A binder for this STAS domain-containing protein from Pseudomonadota faced a problem of mixed chemistry. The largely helical site combined leucines, valines and a tyrosine with serines, exposed backbone and charged side chains. Burying nonpolar surface is generally favorable, but polar groups need new partners when they lose their water.

The target sequence was: MSPAAVSAALPAQVTLAEAGKTLMELKQALAQQSGPVVMLDAASLRVFDSSAVAILLELRRQLRAEGKTLQVSNWPRRLEDLMGLYGVGELLAP

The starting design, an 89-residue minibinder, was: HERIVREAKETVARILRKKGMPELAEKLERAGIEEFDEFLKEWEEKAKTEGRKARLAYGLFAVYRDVIFNPPNAQLALNLLKSIDEKAR

Predicted starting complex, target first:
Amino acid sequence: MSPAAVSAALPAQVTLAEAGKTLMELKQALAQQSGPVVMLDAASLRVFDSSAVAILLELRRQLRAEGKTLQVSNWPRRLEDLMGLYGVGELLAP
Amino acid sequence: HERIVREAKETVARILRKKGMPELAEKLERAGIEEFDEFLKEWEEKAKTEGRKARLAYGLFAVYRDVIFNPPNAQLALNLLKSIDEKAR
């Protein structure tokens, strides 16, 4: 594991109560990554609501304004289903 | 915060109409805040047993409730609603 390739990961729980803090922490973690593509790992995410989608879309928007592309790995099936229900999955697809 | 709540209501109603639920959109537009918890509870139950439209309606109502009752994160929740609206036909 390299310090230069600092991992960013979604926490186990993402809900609205934590959404502002979660967004801030994710931005800080992703800012440690160099390059136009930044990586976010969703493997640990277990408990979430629609705020997870809101956070991811906002994070994508902010990174794109910086010329960066957000790429997420290990999507939970339930989160993919929720994004599909809302019709926004293509915005977050690799 | 009052502007964000108004905008969220308008956005949810617009999504509902695009998705073929105009009567539900009208009901939302007329509903007072005090009625909304029972409304949300009703649609939570419908989402468990009915199809995709009911699941979407419940999700939208839950996000709208989040806008109302979580001022620090209300803009984030509104941004989600706007993204859904933008992608809806």

Every structure and outcome here was computed, with nothing measured in a lab.

The binder met the site with helix 4, helix 5 and the loop between them. Each candidate introduced substitutions into the working design, meaning the best design so far, and substitutions always refer to binder residues.

## Candidate 1

The short version for Val63→Leu/Asp66→Glu was weaker predicted binding. Both helix 4 side chains grew. Val63 had grazed target Ser50 and Tyr86, whereas leucine rested on Ser50. Glu66 kept the contact with target Leu16 and no longer sat near the like charge of target Asp49. Those contacts did not explain the loss, and the starting design stayed.

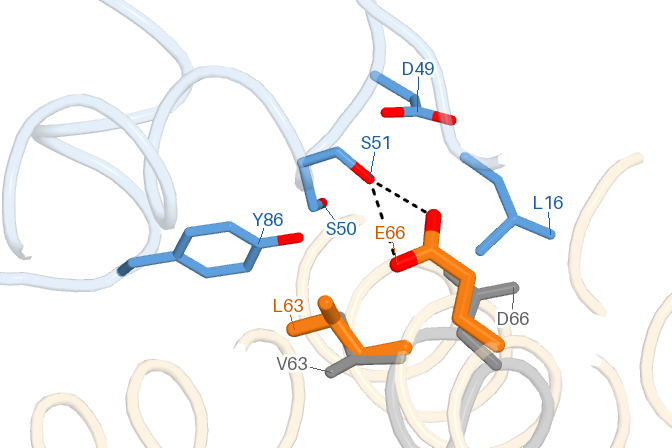
Val63→Leu/Asp66→Glu is shown near target Leu16, Asp49, Ser50 and Tyr86, with old side chains gray, new ones orange and target residues blue. The close-ups each come from a single predicted structure, whose polar contacts are dashed; the description keeps to bonds found in a majority of the models.

## Candidate 2

With Arg55→His/Ile84→Phe, the modelled interaction was severely undermined. Arg55 in helix 4 had lain against target Leu85, and Ile84 in helix 5 against target Tyr86. The variant could not be placed reliably. Histidine may have lacked arginine's reach, or phenylalanine may have crowded the tyrosine, and neither was kept.

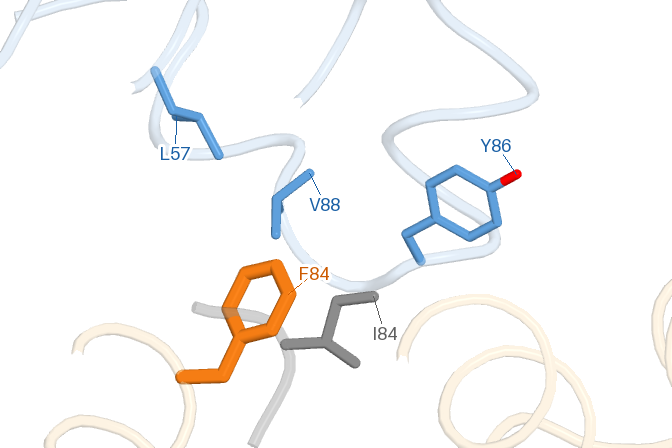
Ile84→Phe is shown with target Leu57, Tyr86 and Val88.

## Candidate 3

Against the working design, Gln75→Arg/Ser83→Glu was predicted to leave binding about the same. In helix 5, position 75 had no lasting contact with either side chain. Ser83 had only brushed target Leu57 and Val88, while the longer glutamate settled against Leu57. That closer contact brought no evident gain, and the pair was dropped.

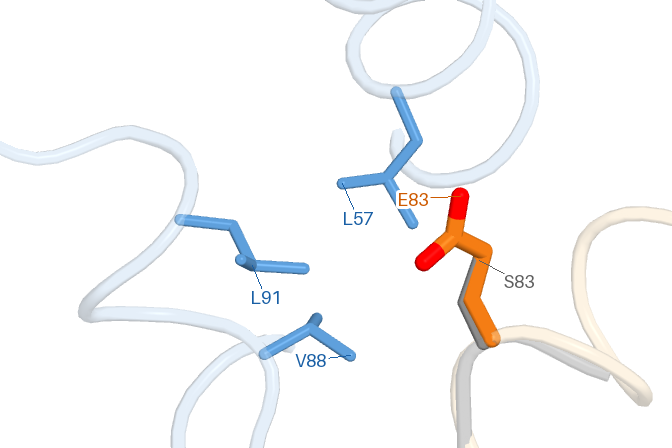
Ser83→Glu appears beside target Leu57, Val88 and Leu91.

## Candidate 4

When Asp66→Pro/Asn73→Arg was introduced, the computed verdict was severe impairment. Both original residues had touched target Leu16, and Asn73, in the loop, had hydrogen-bonded to the backbone of target Leu16 and Gly20. No dependable arrangement emerged afterward. Proline may have distorted helix 4, or arginine may have been too long for those backbone bonds.

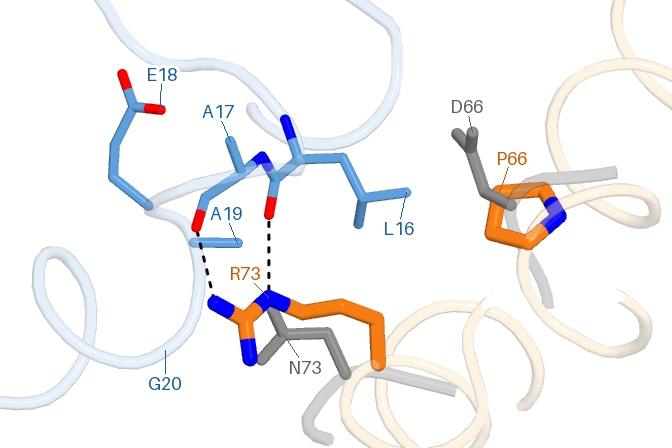
Asp66→Pro/Asn73→Arg is shown along the target stretch from Leu16 to Gly20.

## Candidate 5

In the Arg55→Glu/Leu80→Asp variant, predicted recognition of the target was far poorer than in the working design. Arg55 had leaned on target Leu85, while Leu80, in the middle of helix 5, had covered target Ser50, Val53 and Ala54. The new placement was uncertain. Burying a carboxylate on that uncharged patch would plausibly be costly, although the charge reversal at position 55 could also have contributed.

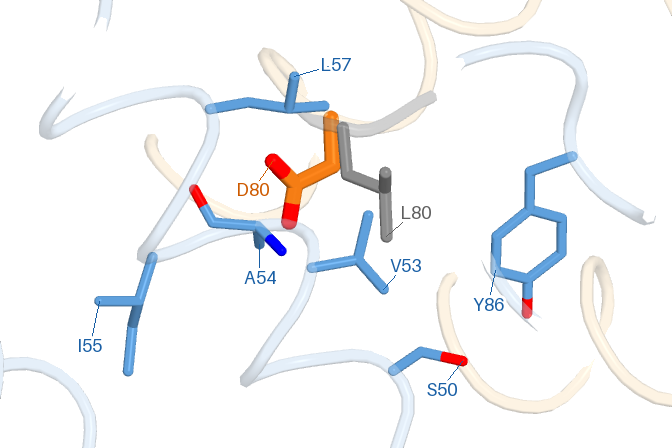
Leu80→Asp, overlaid on the working design's pose, is shown with target Ser50, Val53 and Ala54.

## Candidate 6

Much weaker binding was computed for Asn70→Ser/Leu80→Pro. Loop residue Asn70 had rested on target Leu16, and Leu80 on the patch around target Val53, but the variant gave no trustworthy complex for comparison. Proline lacks the amide hydrogen that a helix relies on, so damage to helix 5 was a reasonable guess, though the serine could not be cleared.

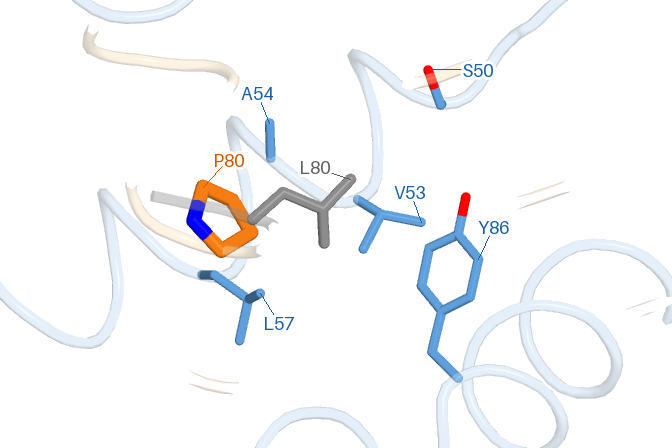
Leu80→Pro appears with target Ser50, Val53, Ala54 and Leu57.

## Candidate 7

For Leu80→Phe/Ser83→Asp, the prediction came down to little or no change. Phe80 kept target Val53 and Ala54, left Ser50, and reached Leu57 and Tyr86. Asp83 lay against target Leu57 and formed a salt bridge with target Arg61, which serine had not. Binder Asp66 also lost its proximity to target Asp49. The substitutions may have been individually neutral or may have cancelled, and the working design stood.

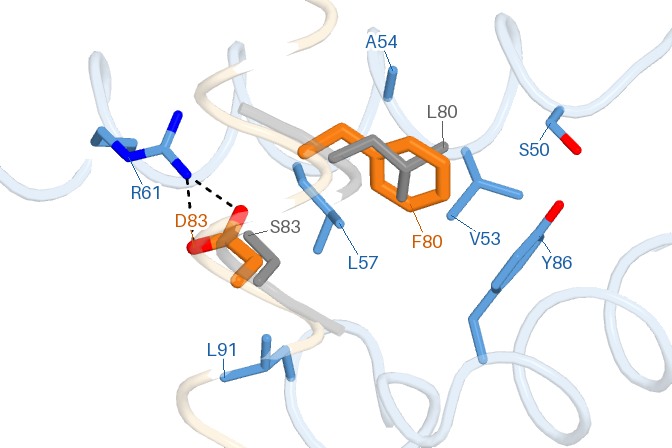
Leu80→Phe/Ser83→Asp is shown among target Val53, Ala54, Leu57, Arg61 and Tyr86.

## Candidate 8

Owing to Arg52→Glu/Leu76→Glu, the predicted interaction was badly weakened. Arg52 in helix 4 had hydrogen-bonded to the backbone of target Gly84 and touched Leu85. Leu76 in helix 5 had sat against target Ala54 and Glu58. The variant's position could not be established, but a glutamate at 76 would probably have traded nonpolar packing for repulsion from Glu58. The share owed to position 52 was unknown.

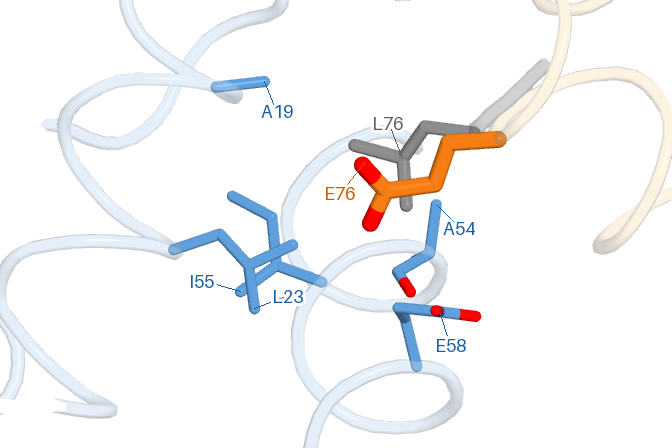
Leu76→Glu, overlaid on the working design's pose, is shown with target Ala54, Ile55 and Glu58.

## Candidate 9

Leu56→Lys/Asp66→Leu was predicted to make a poorer binder than the working design. In helix 4, Leu56 had contacted target Leu85 and Tyr86. Lysine kept Leu85 and hydrogen-bonded to its backbone, but left Tyr86, which gained a hydrogen bond with the backbone of binder Gly59. Leu66 still touched target Leu16 and removed the like charge near target Asp49. Perhaps the cost of partly burying lysine outweighed these apparent gains.

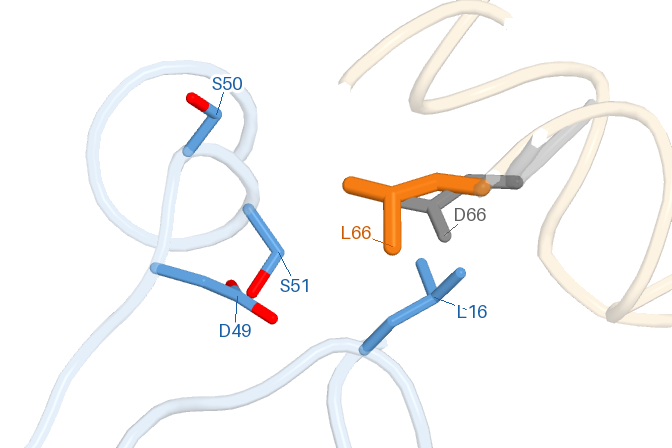
Asp66→Leu appears near target Leu16, Asp49, Ser50 and Ser51.

## Candidate 10

Once Ala77→Met/Lys87→Gln was introduced, the computed verdict for binding was improvement. In helix 5, Ala77 had made no consistent contact, whereas methionine's long, flexible side chain reached target Leu16, Ser50 and Ser51. Gln87 lay against target Leu91 as lysine had, and binder Asp66 was no longer close to target Asp49. Filling unused space at 77 seemed the likelier cause, though it was not tested alone. This candidate became the working design.

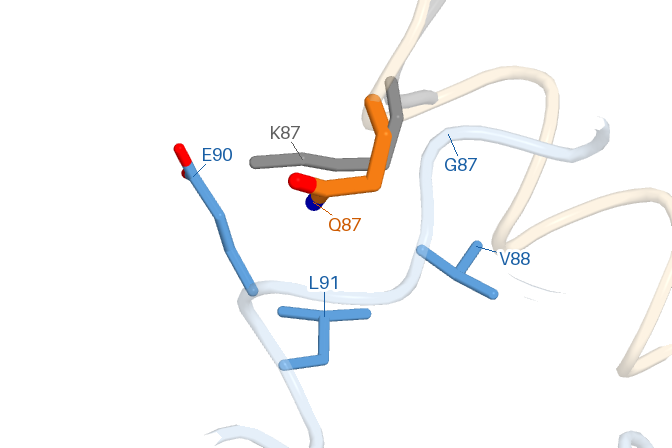
Lys87→Gln is shown with target Gly87, Val88, Glu90 and Leu91.

## Candidate 11

In the Arg52→Pro/Tyr58→His variant, modelled recognition roughly equalled that of the new working design. Proline gave up the hydrogen bond to target Gly84 and only skimmed target Leu85. Position 58, also in helix 4, made no regular contact before or after. The arginine's bond thus looked dispensable, but the pair was not adopted.

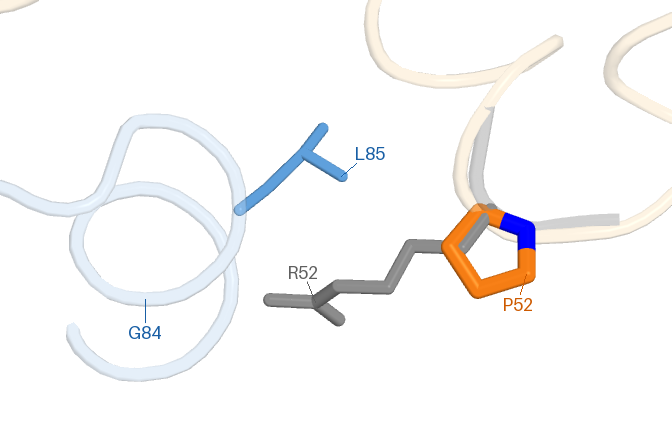
Arg52→Pro appears beside target Gly84 and Leu85.

## Candidate 12

Essentially unaltered binding was computed for Ile33→Glu/Gly59→Ala. Position 33 in helix 3 did not engage the target in either form. In helix 4, alanine's methyl group turned a glancing contact with target Tyr86 into real packing. Any benefit was apparently too small to register or was offset by Glu33, so the working design stayed.

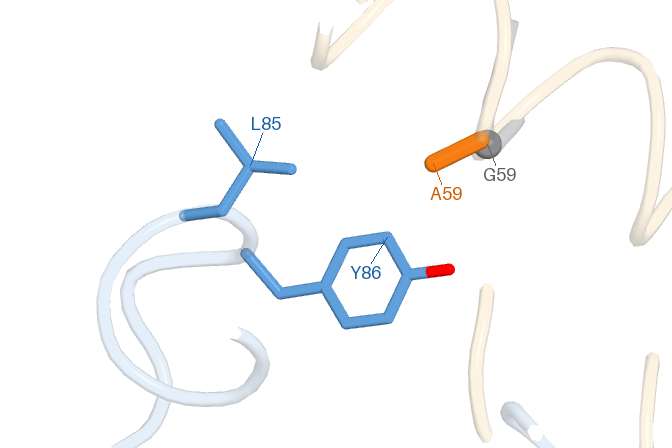
Gly59→Ala is shown with target Leu85 and Tyr86.

## Candidate 13

In short, Leu56→Met/Ile84→Met was expected to change binding very little. Met56 held on to target Leu85 but lost target Tyr86, while Met84 met Tyr86 as isoleucine had. This part of the site seemed to accept other flexible, nonpolar side chains of similar size. Neither methionine was carried forward.

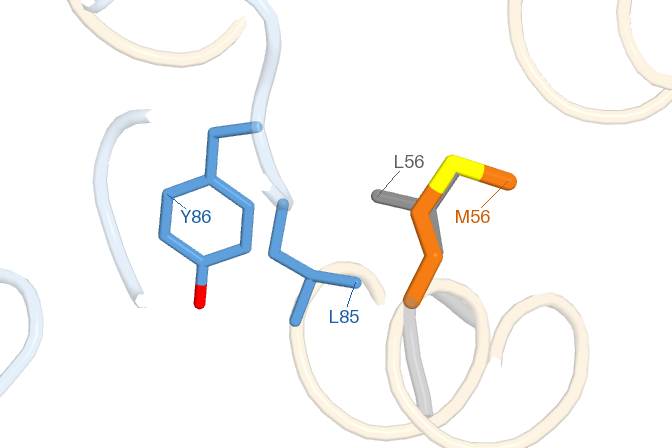
Leu56→Met appears next to target Leu85 and Tyr86.

## Candidate 14

With Arg52→Pro/Gln87→Arg, the modelled interaction was largely undisturbed. Pro52 again lost the bond to target Gly84 and most of the contact with Leu85. Arg87 rested on target Leu91, as glutamine and lysine had, which suggested that the methylene groups common to all three supplied that contact. The working design was retained.

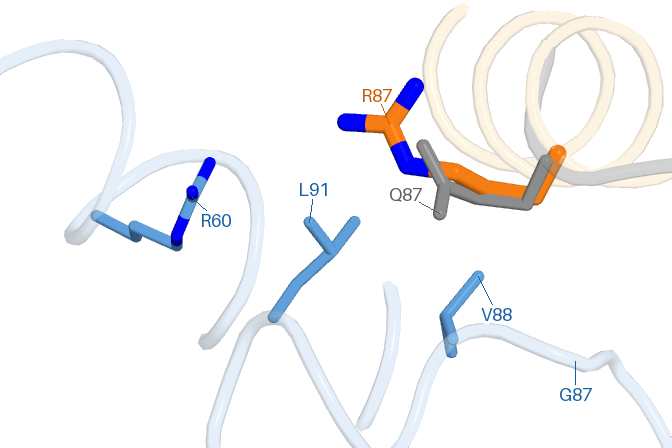
Gln87→Arg is shown with target Arg60, Val88 and Leu91.

## Candidate 15

Compared with the working design, Val63→Tyr/Leu80→Ala was predicted to bind less well. Tyr63 pressed against target Ser50 and Tyr86, which valine had scarcely reached, and hydrogen-bonded to the Ser50 backbone. Ala80, however, lost target Ser50 and Val53, keeping only Ala54. Binder Met77 also shifted off target Leu16 and Ser50 onto Ala54. The new bond probably could not repay the disrupted packing.

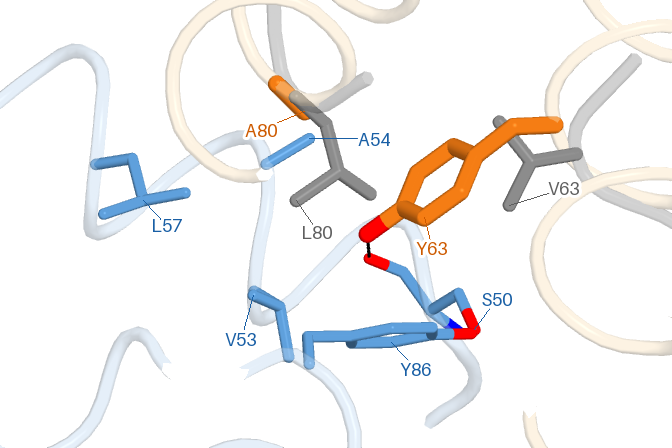
Val63→Tyr/Leu80→Ala appears among target Ser50, Val53, Ala54 and Tyr86.

## Candidate 16

When Arg52→Tyr/Leu80→Val went in, the predicted result was a large impairment. Tyr52 still touched target Leu85 and bonded to its backbone in place of Gly84's. Val80 reached only target Ala54, and binder Leu76 lost a contact with target Ile55. Valine is shorter than leucine and less suited to helices, which may have mattered, but a penalty from the tyrosine could not be excluded.

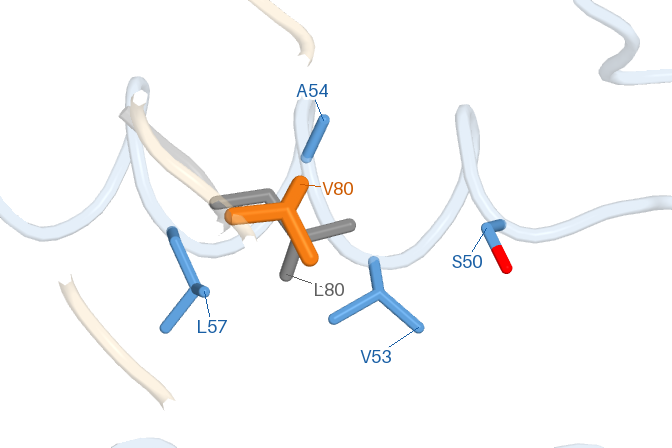
Leu80→Val is shown with target Ser50, Val53, Ala54 and Leu57.

## Candidate 17

In the Ser83→Asp/Arg89→Gln variant, predicted recognition improved over the working design. Aspartate replaced serine's faint contacts with packing on target Leu57 and a salt bridge to target Arg61. Position 89, at the binder's C-terminus, had no stable contact either way. Charge pairing was the natural explanation, although the same bridge had brought no net gain alongside Phe80, and Gln89 may have helped. Both substitutions joined the working design.

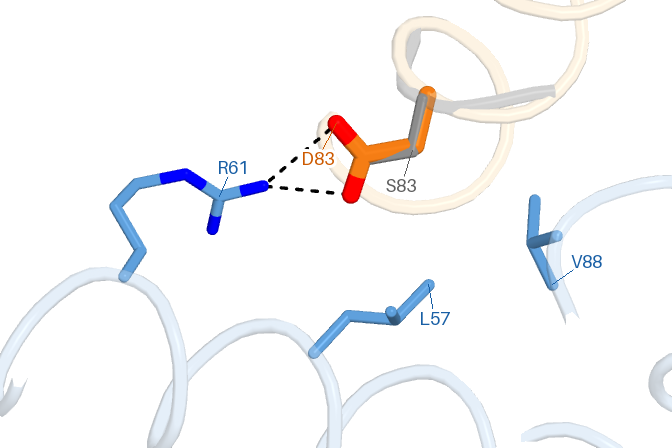
Ser83→Asp appears with target Leu57, Arg61 and Val88.

## Candidate 18

Weaker binding was computed for Leu76→Ala/Asn79→Gly. Leu76 had covered target Ala54, Ile55 and Glu58, whereas alanine merely grazed Ala54 and Arg61. Asn79 had lightly touched target Glu58 and Arg61, and glycine brushed only the latter. Binder Asp83 gained target Leu91, but binder Met77 lost target Leu16 and Ser50. Lost bulk and a more flexible helix 5 were both plausible causes, and the pair was set aside.

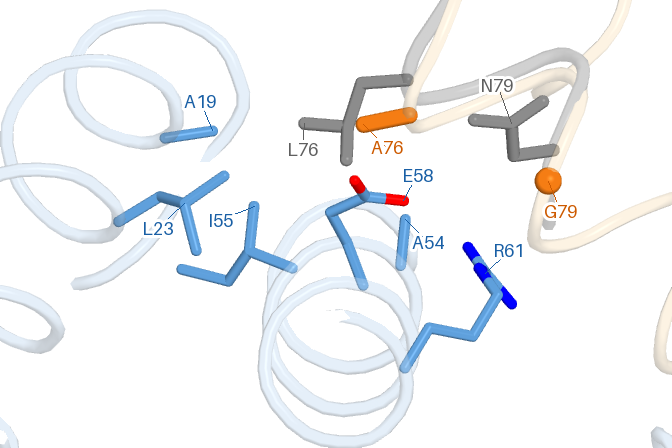
Leu76→Ala/Asn79→Gly is shown with target Ala54, Ile55, Glu58 and Arg61.

## Candidate 19

The short version for Phe39→Leu/Gly59→Ala was better predicted binding, and both were kept. Ala59 again lay against target Tyr86, which glycine had hardly reached, and alanine may also have steadied helix 4. Position 39 in helix 3 made no sustained contact before or after. Since Ala59 had brought no gain alongside Glu33 in an earlier working design, it could not take sole credit, and Leu39 may have acted through the binder's fold.

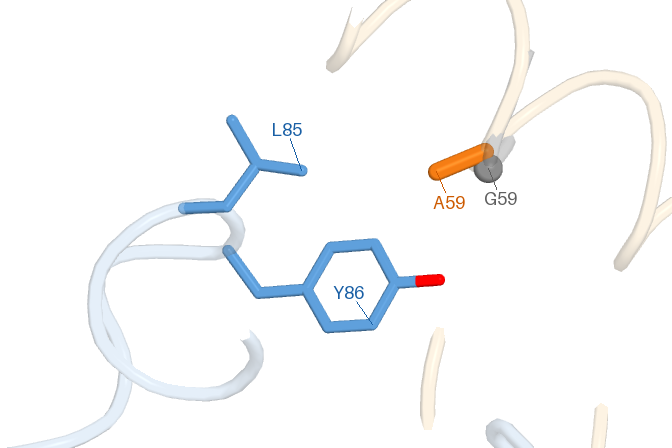
Gly59→Ala appears beside target Leu85 and Tyr86.

## The overall best design

Candidate 19 was the best design, with far better predicted binding than the start and a confidently modelled interface. It carried Phe39→Leu/Gly59→Ala/Ala77→Met/Ser83→Asp/Lys87→Gln/Arg89→Gln.

Its sequence was: HERIVREAKETVARILRKKGMPELAEKLERAGIEEFDELLKEWEEKAKTEGRKARLAYALFAVYRDVIFNPPNAQLMLNLLKDIDEQAQ

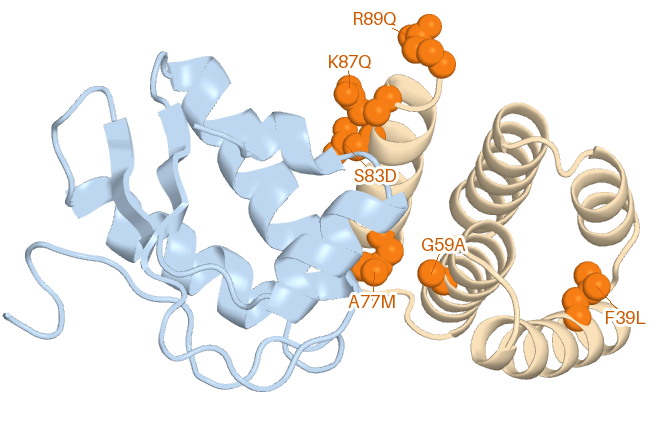
The whole final complex shows the target in pale blue and the binder in pale orange, with side chains that differ from the start as orange spheres.

## What this target wanted

Because substitutions came in pairs, preferences at single positions remained inferences. Above all, the predictions favored substantial nonpolar side chains along binder helix 5: Leu76 against target Ala54 and Glu58, Met77 reaching target Leu16, Ser50 and Ser51, and Leu80 over target Ser50, Val53 and Ala54. Phenylalanine was the only replacement tolerated at 80. Beside this core, they favored an aspartate at 83 facing target Arg61.

Around target Leu85 and Tyr86, the predictions favored alanine at binder position 59 and aliphatic side chains at 56 and 84, where methionine also served. The best design kept Arg55 on target Leu85 and Asp66, Asn70 and Asn73 around target Leu16, with Asn73 bonded to its backbone. Binder position 87 accepted several long polar side chains, and position 52 accepted proline.

The predictions went against candidates that shrank binder Leu76 or Leu80, put a charge at 56, 76 or 80, or placed proline at 66 or 80. Those that enlarged Val63, put an aromatic ring at 84, or replaced Arg55, Asp66, Asn70 or Asn73 also fared worse. Extra hydrogen bonds did not rescue candidates that lost packing, and the favored designs kept their nonpolar contacts while adding to them.